# Minibinder mutations at the surface of a MalT-like TPR protein

The target is a MalT-like TPR region domain-containing protein.

Target sequence: MQGSLSAIGNANDLIAETGEYLWQADVLRIEGELRLLFGASMEAEASLVQALEIARKQRAKSFELRVAMSMARLWRDRGKRNEARELLAPIYGWFTEGFDTRDLKEAKALLEELT

Starting binder sequence: QKFSKKKFKKALKKALKKLKKKNPKVPKKQSKNPISKEDKLFKIFSDVENPKGGGVILGILIKKKKKEIEVEEDEEKKLPLEVILAAIQAFINQ

Predicted starting complex, target first:
Amino acid sequence: MQGSLSAIGNANDLIAETGEYLWQADVLRIEGELRLLFGASMEAEASLVQALEIARKQRAKSFELRVAMSMARLWRDRGKRNEARELLAPIYGWFTEGFDTRDLKEAKALLEELT
Amino acid sequence: QKFSKKKFKKALKKALKKLKKKNPKVPKKQSKNPISKEDKLFKIFSDVENPKGGGVILGILIKKKKKEIEVEEDEEKKLPLEVILAAIQAFINQ
Repeated sequence: MQGSLSAIGNANDLIAETGEYLWQADVLRIEGELRLLFGASMEAEASLVQALEIARKQRAKSFELRVAMSMARLWRDRGKRNEARELLAPIYGWFTEGFDTRDLKEAKALLEELT
Repeated sequence: QKFSKKKFKKALKKALKKLKKKNPKVPKKQSKNPISKEDKLFKIFSDVENPKGGGVILGILIKKKKKEIEVEEDEEKKLPLEVILAAIQAFINQ
């Protein structure tokens, strides 16, 4: 307990102390996006793969969708359109509501582009 | 999210100007045109959907980038890290 309030300096430390892994998935997603923007494509994919596994483990569907969209764009840009579609379609298809949100609108548009 | 792209761009330009002064040797050639990345950076940072977590997430990234900068000996690899750090700080402090 003592370290949970003072352990903001590290994502893993914060997550372990609070029990909330959602920060870790989104930290890794953003890090992946930044790495991709600055040309570190392999490192970007590694960050996104790790983020996806964490979001799935946590059953965090909205974060899983965001990570999947980031991964799908990466794979699309590498010419792997089928793999991008095969990743994104089932994750998008889990949703039964919230289709007016930005995330689901963007996911639908990306999925249509990949099809 | 009530983040202003205009304020972000202004703050980022100011931060990059300071960074250029600190690294006068080859600031432009090591920079991969950070101005052209402003819109993408703004979108990446503004896509944080949890306002309570957004400040924590970007704070964690600041710490990670500071550590990476501290241990990086290659100035060409260091500059992109410094640009990223400056951009996160500009977004948070707008």

All structures and binding outcomes here are predictions, with no experimental measurements behind them.

## Design 1: N33I, V48E, P80R

Computed against the starting binder, N33I, V48E and P80R are flat for binding. In the binder's loop, V48 only grazes the target, whereas E48 forms a salt bridge with target R102. Binder D47 switches from target R102 to R29, so the new bridge may simply replace an old one. Binder positions 33 and 80 make little or no contact. The starting binder remains the working design.

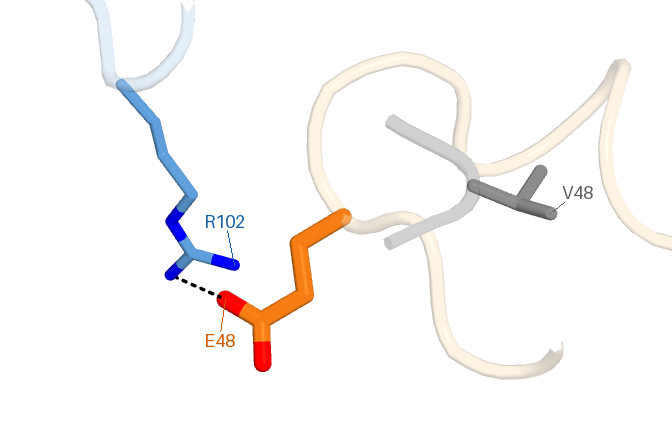
V48E beside target R102, with the old binder laid onto the new pose (old side chain gray, new orange, target residues blue). Only one of the repeated predictions is pictured each time, with dashes for its possible hydrogen bonds; the discussion ignores those that don't recur across predictions.

## Design 2: V48T, I57M, K64R

The V48T, I57M, K64R variant is predicted to bind about as well as the working design and is not adopted. On binder helix 3, methionine covers target W23, D26 and V27 as isoleucine does, and arginine preserves the salt bridge to target E31. Binder T48, like valine, makes only glancing contact.

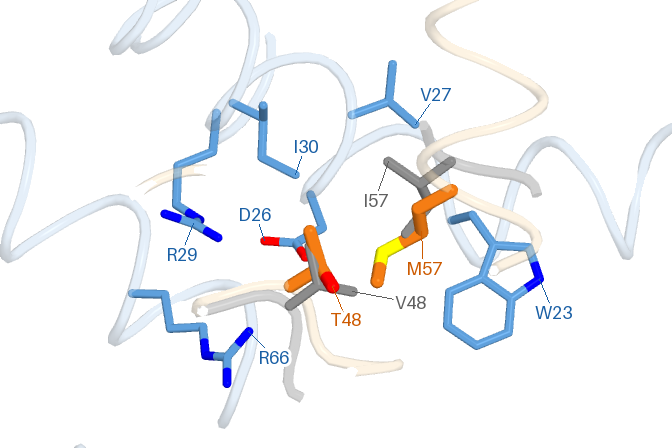
I57M and V48T with target W23, D26, V27 and I30.

## Design 3: L41I, I44L, I60S

The L41I, I44L and I60S mutations severely compromise predicted affinity and are discarded. On binder helix 2, position 41 moves from target L37 to L34, and position 44 loses target I30. On helix 3, the small, polar S60 gives up isoleucine's contact with target V27. The pose shifts, suggesting that this nonpolar surface is sensitive to side-chain shape.

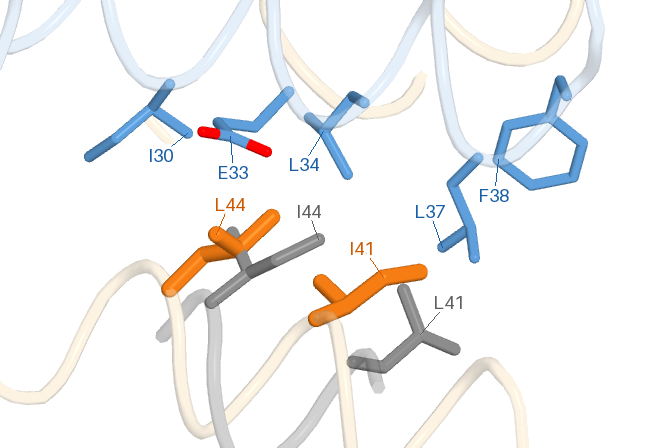
I44L and L41I with target I30, E33, L34 and L37.

## Design 4: L41Q, V48T, V56H

Introduced together, L41Q, V48T and V56H are a major setback for modelled binding and are dropped. The binder cannot be placed reliably, so its new contacts are unknown. Replacing binder L41, which rests against target L37, with a polar amide is a plausible cause, although V56H may contribute.

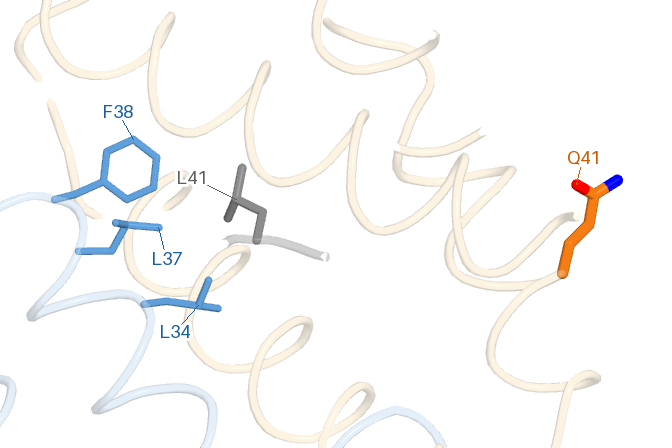
L41Q laid onto the earlier pose, near target L34, L37 and F38.

## Design 5: N33I, V48A, I57V

Relative to the working design, N33I, V48A and I57V raise predicted affinity. Binder A48 settles against target I30, which valine only brushes, and V57 retains isoleucine's contacts with target W23, D26 and V27. Binder I33 has no stable partner, while D47 trades target R102 for R29. Smaller side chains may allow a closer fit, but no mutation is tested alone. All three enter the working design.

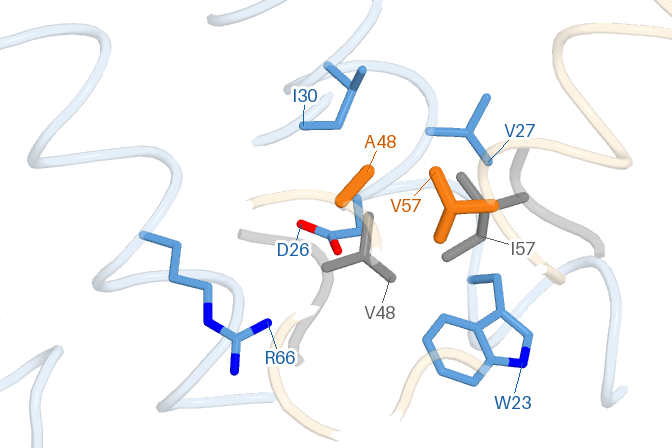
I57V and V48A with target W23, D26, V27 and I30.

## Design 6: L41R, V57F, L61I

With L41R, V57F and L61I, the binder's predicted hold loosens sharply, and the working design stands. No reliable pose emerges to explain the loss. Binder R41 would bring charge next to target L37, while F57 and I61 may fit poorly around target V27.

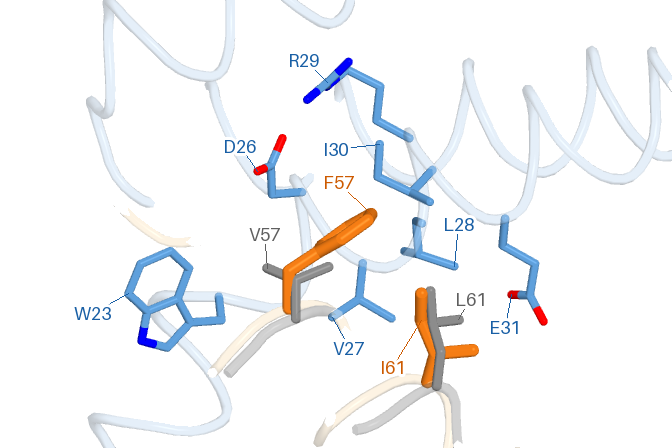
V57F and L61I laid onto the earlier pose, near target W23, V27 and I30.

## Design 7: D47T, V57L, K65I

In the computed comparison, D47T, V57L and K65I are strongly negative for binding and are not kept. Binder T47 exchanges a salt bridge with target R29 for hydrogen bonds to R29 and R66, and I65 loses the bridge to target E31. Binder L57 reaches target I30 but leaves W23. Both lost charge pairing and altered packing may matter.

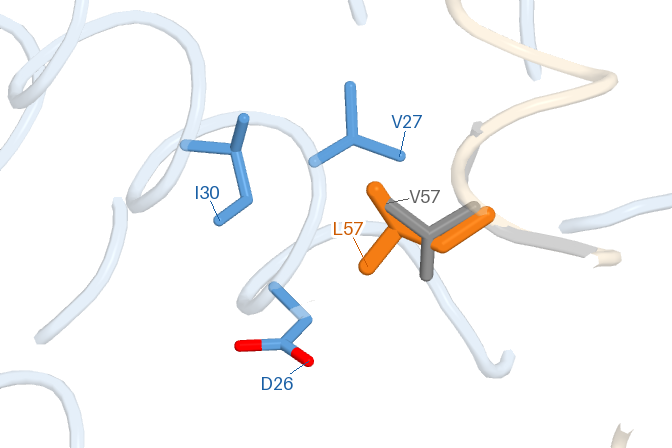
V57L with target D26, V27 and I30, the old binder laid onto the new pose.

## Design 8: I44Q, A48V, G53T

The I44Q, A48V, G53T variant is predicted to be a much weaker binder and is set aside. Binder Q44 keeps target I30 and E33 but loses L34 and L37, leucines that probably suit isoleucine better. Binder V48 loses target I30, and the pose shifts. A new contact between binder T53 and target W23 does not compensate.

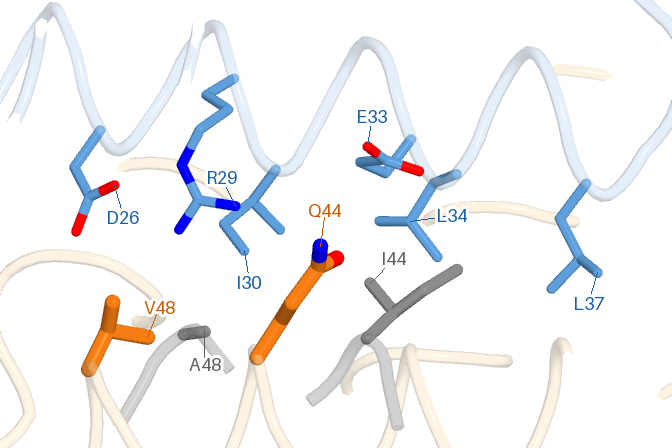
I44Q and A48V with target I30, E33, L34 and L37.

## Design 9: F45L, A48I, L61N

The F45L, A48I and L61N mutations greatly reduce expected affinity and are rejected. In the working design, binder F45 lies against target L34, A48 against target I30, and L61 against target V27, I30 and E31. The variant has no dependable pose, so disruption of this largely hydrophobic packing is only an inference.

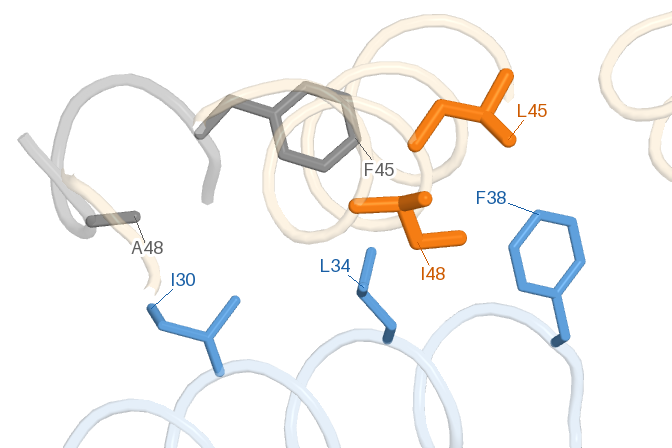
A48I and F45L laid onto the earlier pose, near target I30, L34 and F38.

## Design 10: A48I, V56L, K64M

In this binder, A48I, V56L and K64M are a setback for predicted binding and are not retained. Binder M64 still touches target E31 but cannot form lysine's salt bridge. Binder I48 and L56 keep their respective target partners, I30 and W23, in a shifted pose. The missing charge or the added bulk could be responsible.

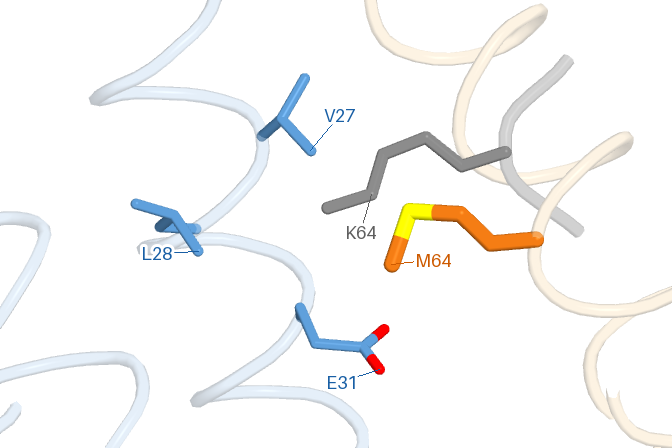
K64M with target V27, L28 and E31.

## Design 11: N50W, P51F, V57Y

Against the working design, N50W, P51F and V57Y lower computed affinity steeply and are dropped. Binder Y57 adds target I30 to valine's contacts, F51 gains target F63, and W50 only skims target R102. These contacts do not explain the loss, though the aromatic rings may be hard to accommodate.

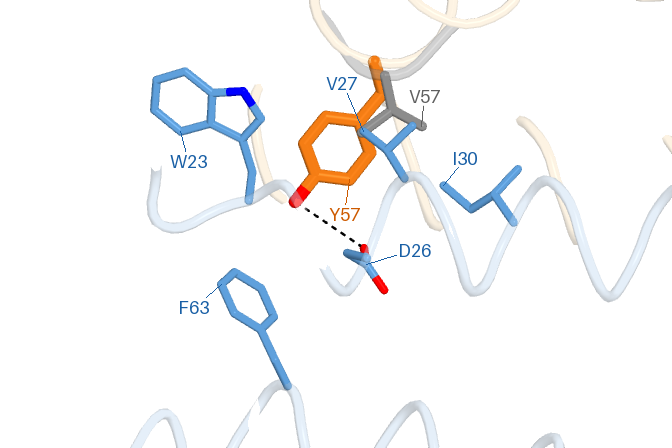
V57Y with target W23, D26, V27, I30 and F63.

## Design 12: K40W, V57W, I84V

With K40W, V57W and I84V, the modelled grip weakens greatly, leaving the working design unchanged. Binder W40 leaves target L37 for R73 and a hydrogen bond to E33. Binder W57 trades target D26 for I30, while V84 on helix 4 keeps target F38. Every aromatic tried at binder position 57 accompanies a large loss, suggesting limited room, although other mutations are always present.

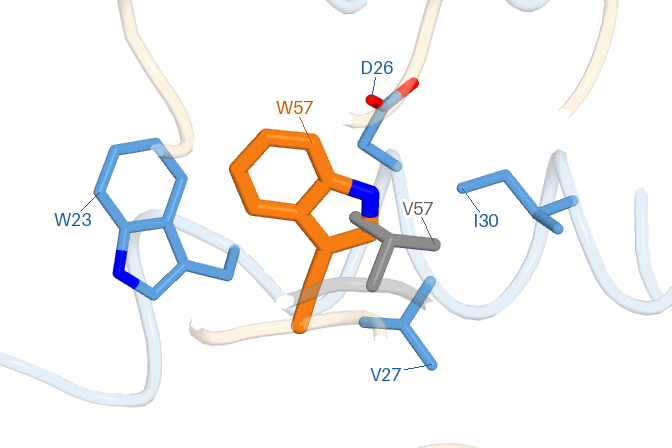
V57W with target W23, D26, V27 and I30.

## Design 13: P34A, A48E, G55M

Computed against the working design, P34A, A48E and G55M are positive for binding. Binder E48 gives up alanine's contact with target I30 to lie along target R102 and form a salt bridge. Binder S46 also gains hydrogen bonds to that arginine, and K43 pairs with target E106. Binder A34 just brushes target F38, and M55 has no stable contact.

The polar network may explain the gain, but E48 also appears in the neutral design 1, so any benefit seems to depend on context. This variant becomes the working design.

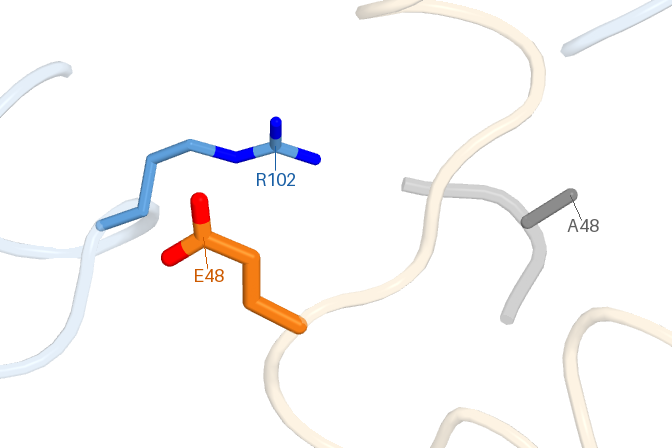
A48E with target R102, the old binder laid onto the new pose.

## Design 14: L41F, S46E, K64R

The L41F, S46E, K64R variant is predicted to be about equally effective and is not carried forward. Binder F41 extends from target L37 to L34 and F38, and E46 forms a salt bridge with target R102. Binder R64 meets target V27 but loses the bridge to E31, so gains and losses may cancel.

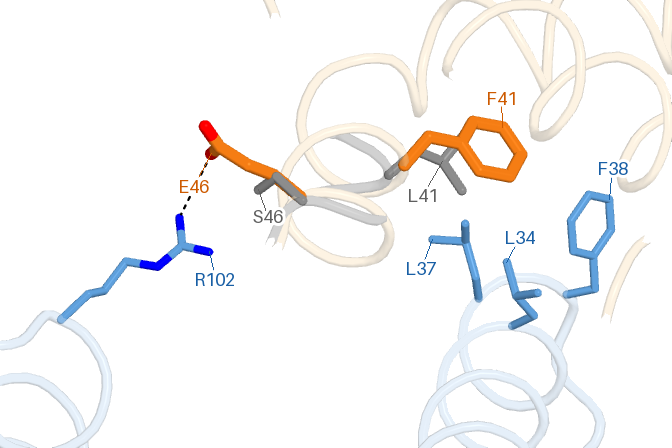
L41F and S46E with target L34, L37, F38 and R102.

## Design 15: I33L, V57I, E68L

The I33L, V57I and E68L mutations compromise predicted affinity and are discarded. Binder L33 and I57 keep their predecessors' partners, and L68 removes a like charge near target E31, so the direct contacts offer no explanation. Elsewhere, binder S46 loses a hydrogen bond to target R102 and V83 loses target F38, which may contribute.

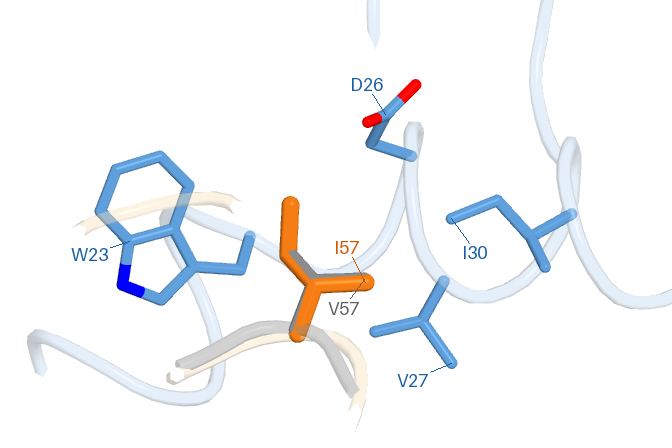
V57I with target W23, D26, V27 and I30.

## Design 16: K43M, D47E, K65H

Introduced together, K43M, D47E and K65H are a large setback for predicted binding and are not kept. Binder M43 and H65 lose salt bridges to target E106 and E31, respectively. The longer binder E47 pairs with target R29 instead of R66, and S46 loses its hydrogen bonds to target R102. Erosion of these polar contacts is a likely cause.

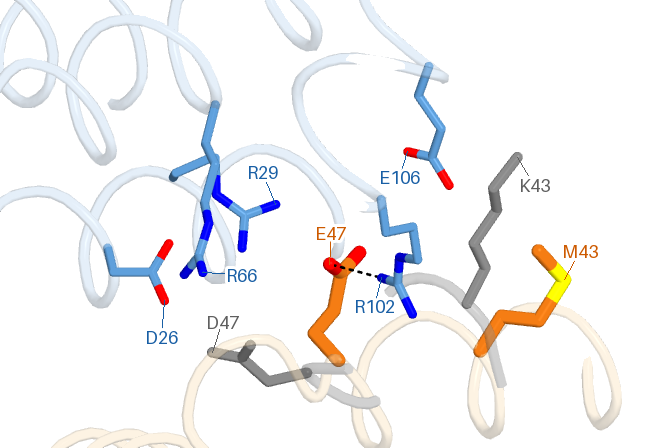
D47E and K43M with target R29, R66, R102 and E106.

## Combined mutations: N33I, P34A, V48E, G55M, I57V

Design 13 is the best overall. It is predicted to bind far better than the starting binder, and its interface is modelled with confidence.

Final binder sequence: QKFSKKKFKKALKKALKKLKKKNPKVPKKQSKIAISKEDKLFKIFSDEENPKGGMVVLGILIKKKKKEIEVEEDEEKKLPLEVILAAIQAFINQ

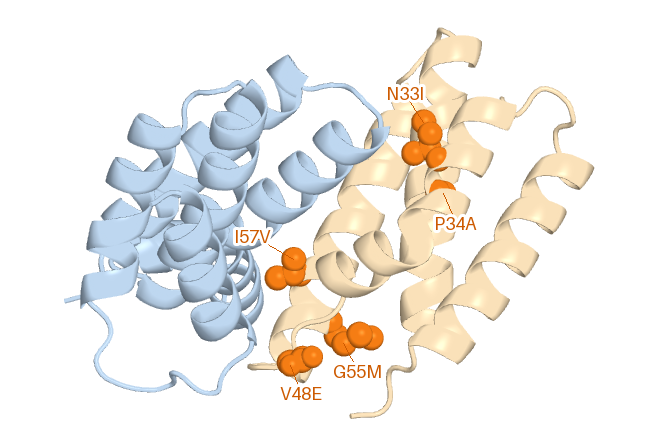
The final complex, with the target pale blue, the binder pale orange and side chains that differ from the start as orange spheres.

## What the predictions favor

The predictions favor hydrophobic side chains along target W23, V27, I30, L34, L37 and F38. Binder L41, I44 and F45 on helix 2 and V56, V57, I60 and L61 on helix 3 cover most of this strip, while I33, V83 and I84 meet target F38. Compact valine appears best suited to binder position 57, and position 41 tolerates phenylalanine.

Around the strip, they favor complementary charge: binder K64 and K65 against target E31, K43 against target E106, and a loop presenting D47 to target R66 and S46 and E48 to target R102.

Designs fare poorly with polar residues at binder positions 41, 44, 60 or 61, aromatics at 57, or loss of lysine's charge at 43, 64 or 65. Because the mutations always come in groups, each of these preferences remains an inference.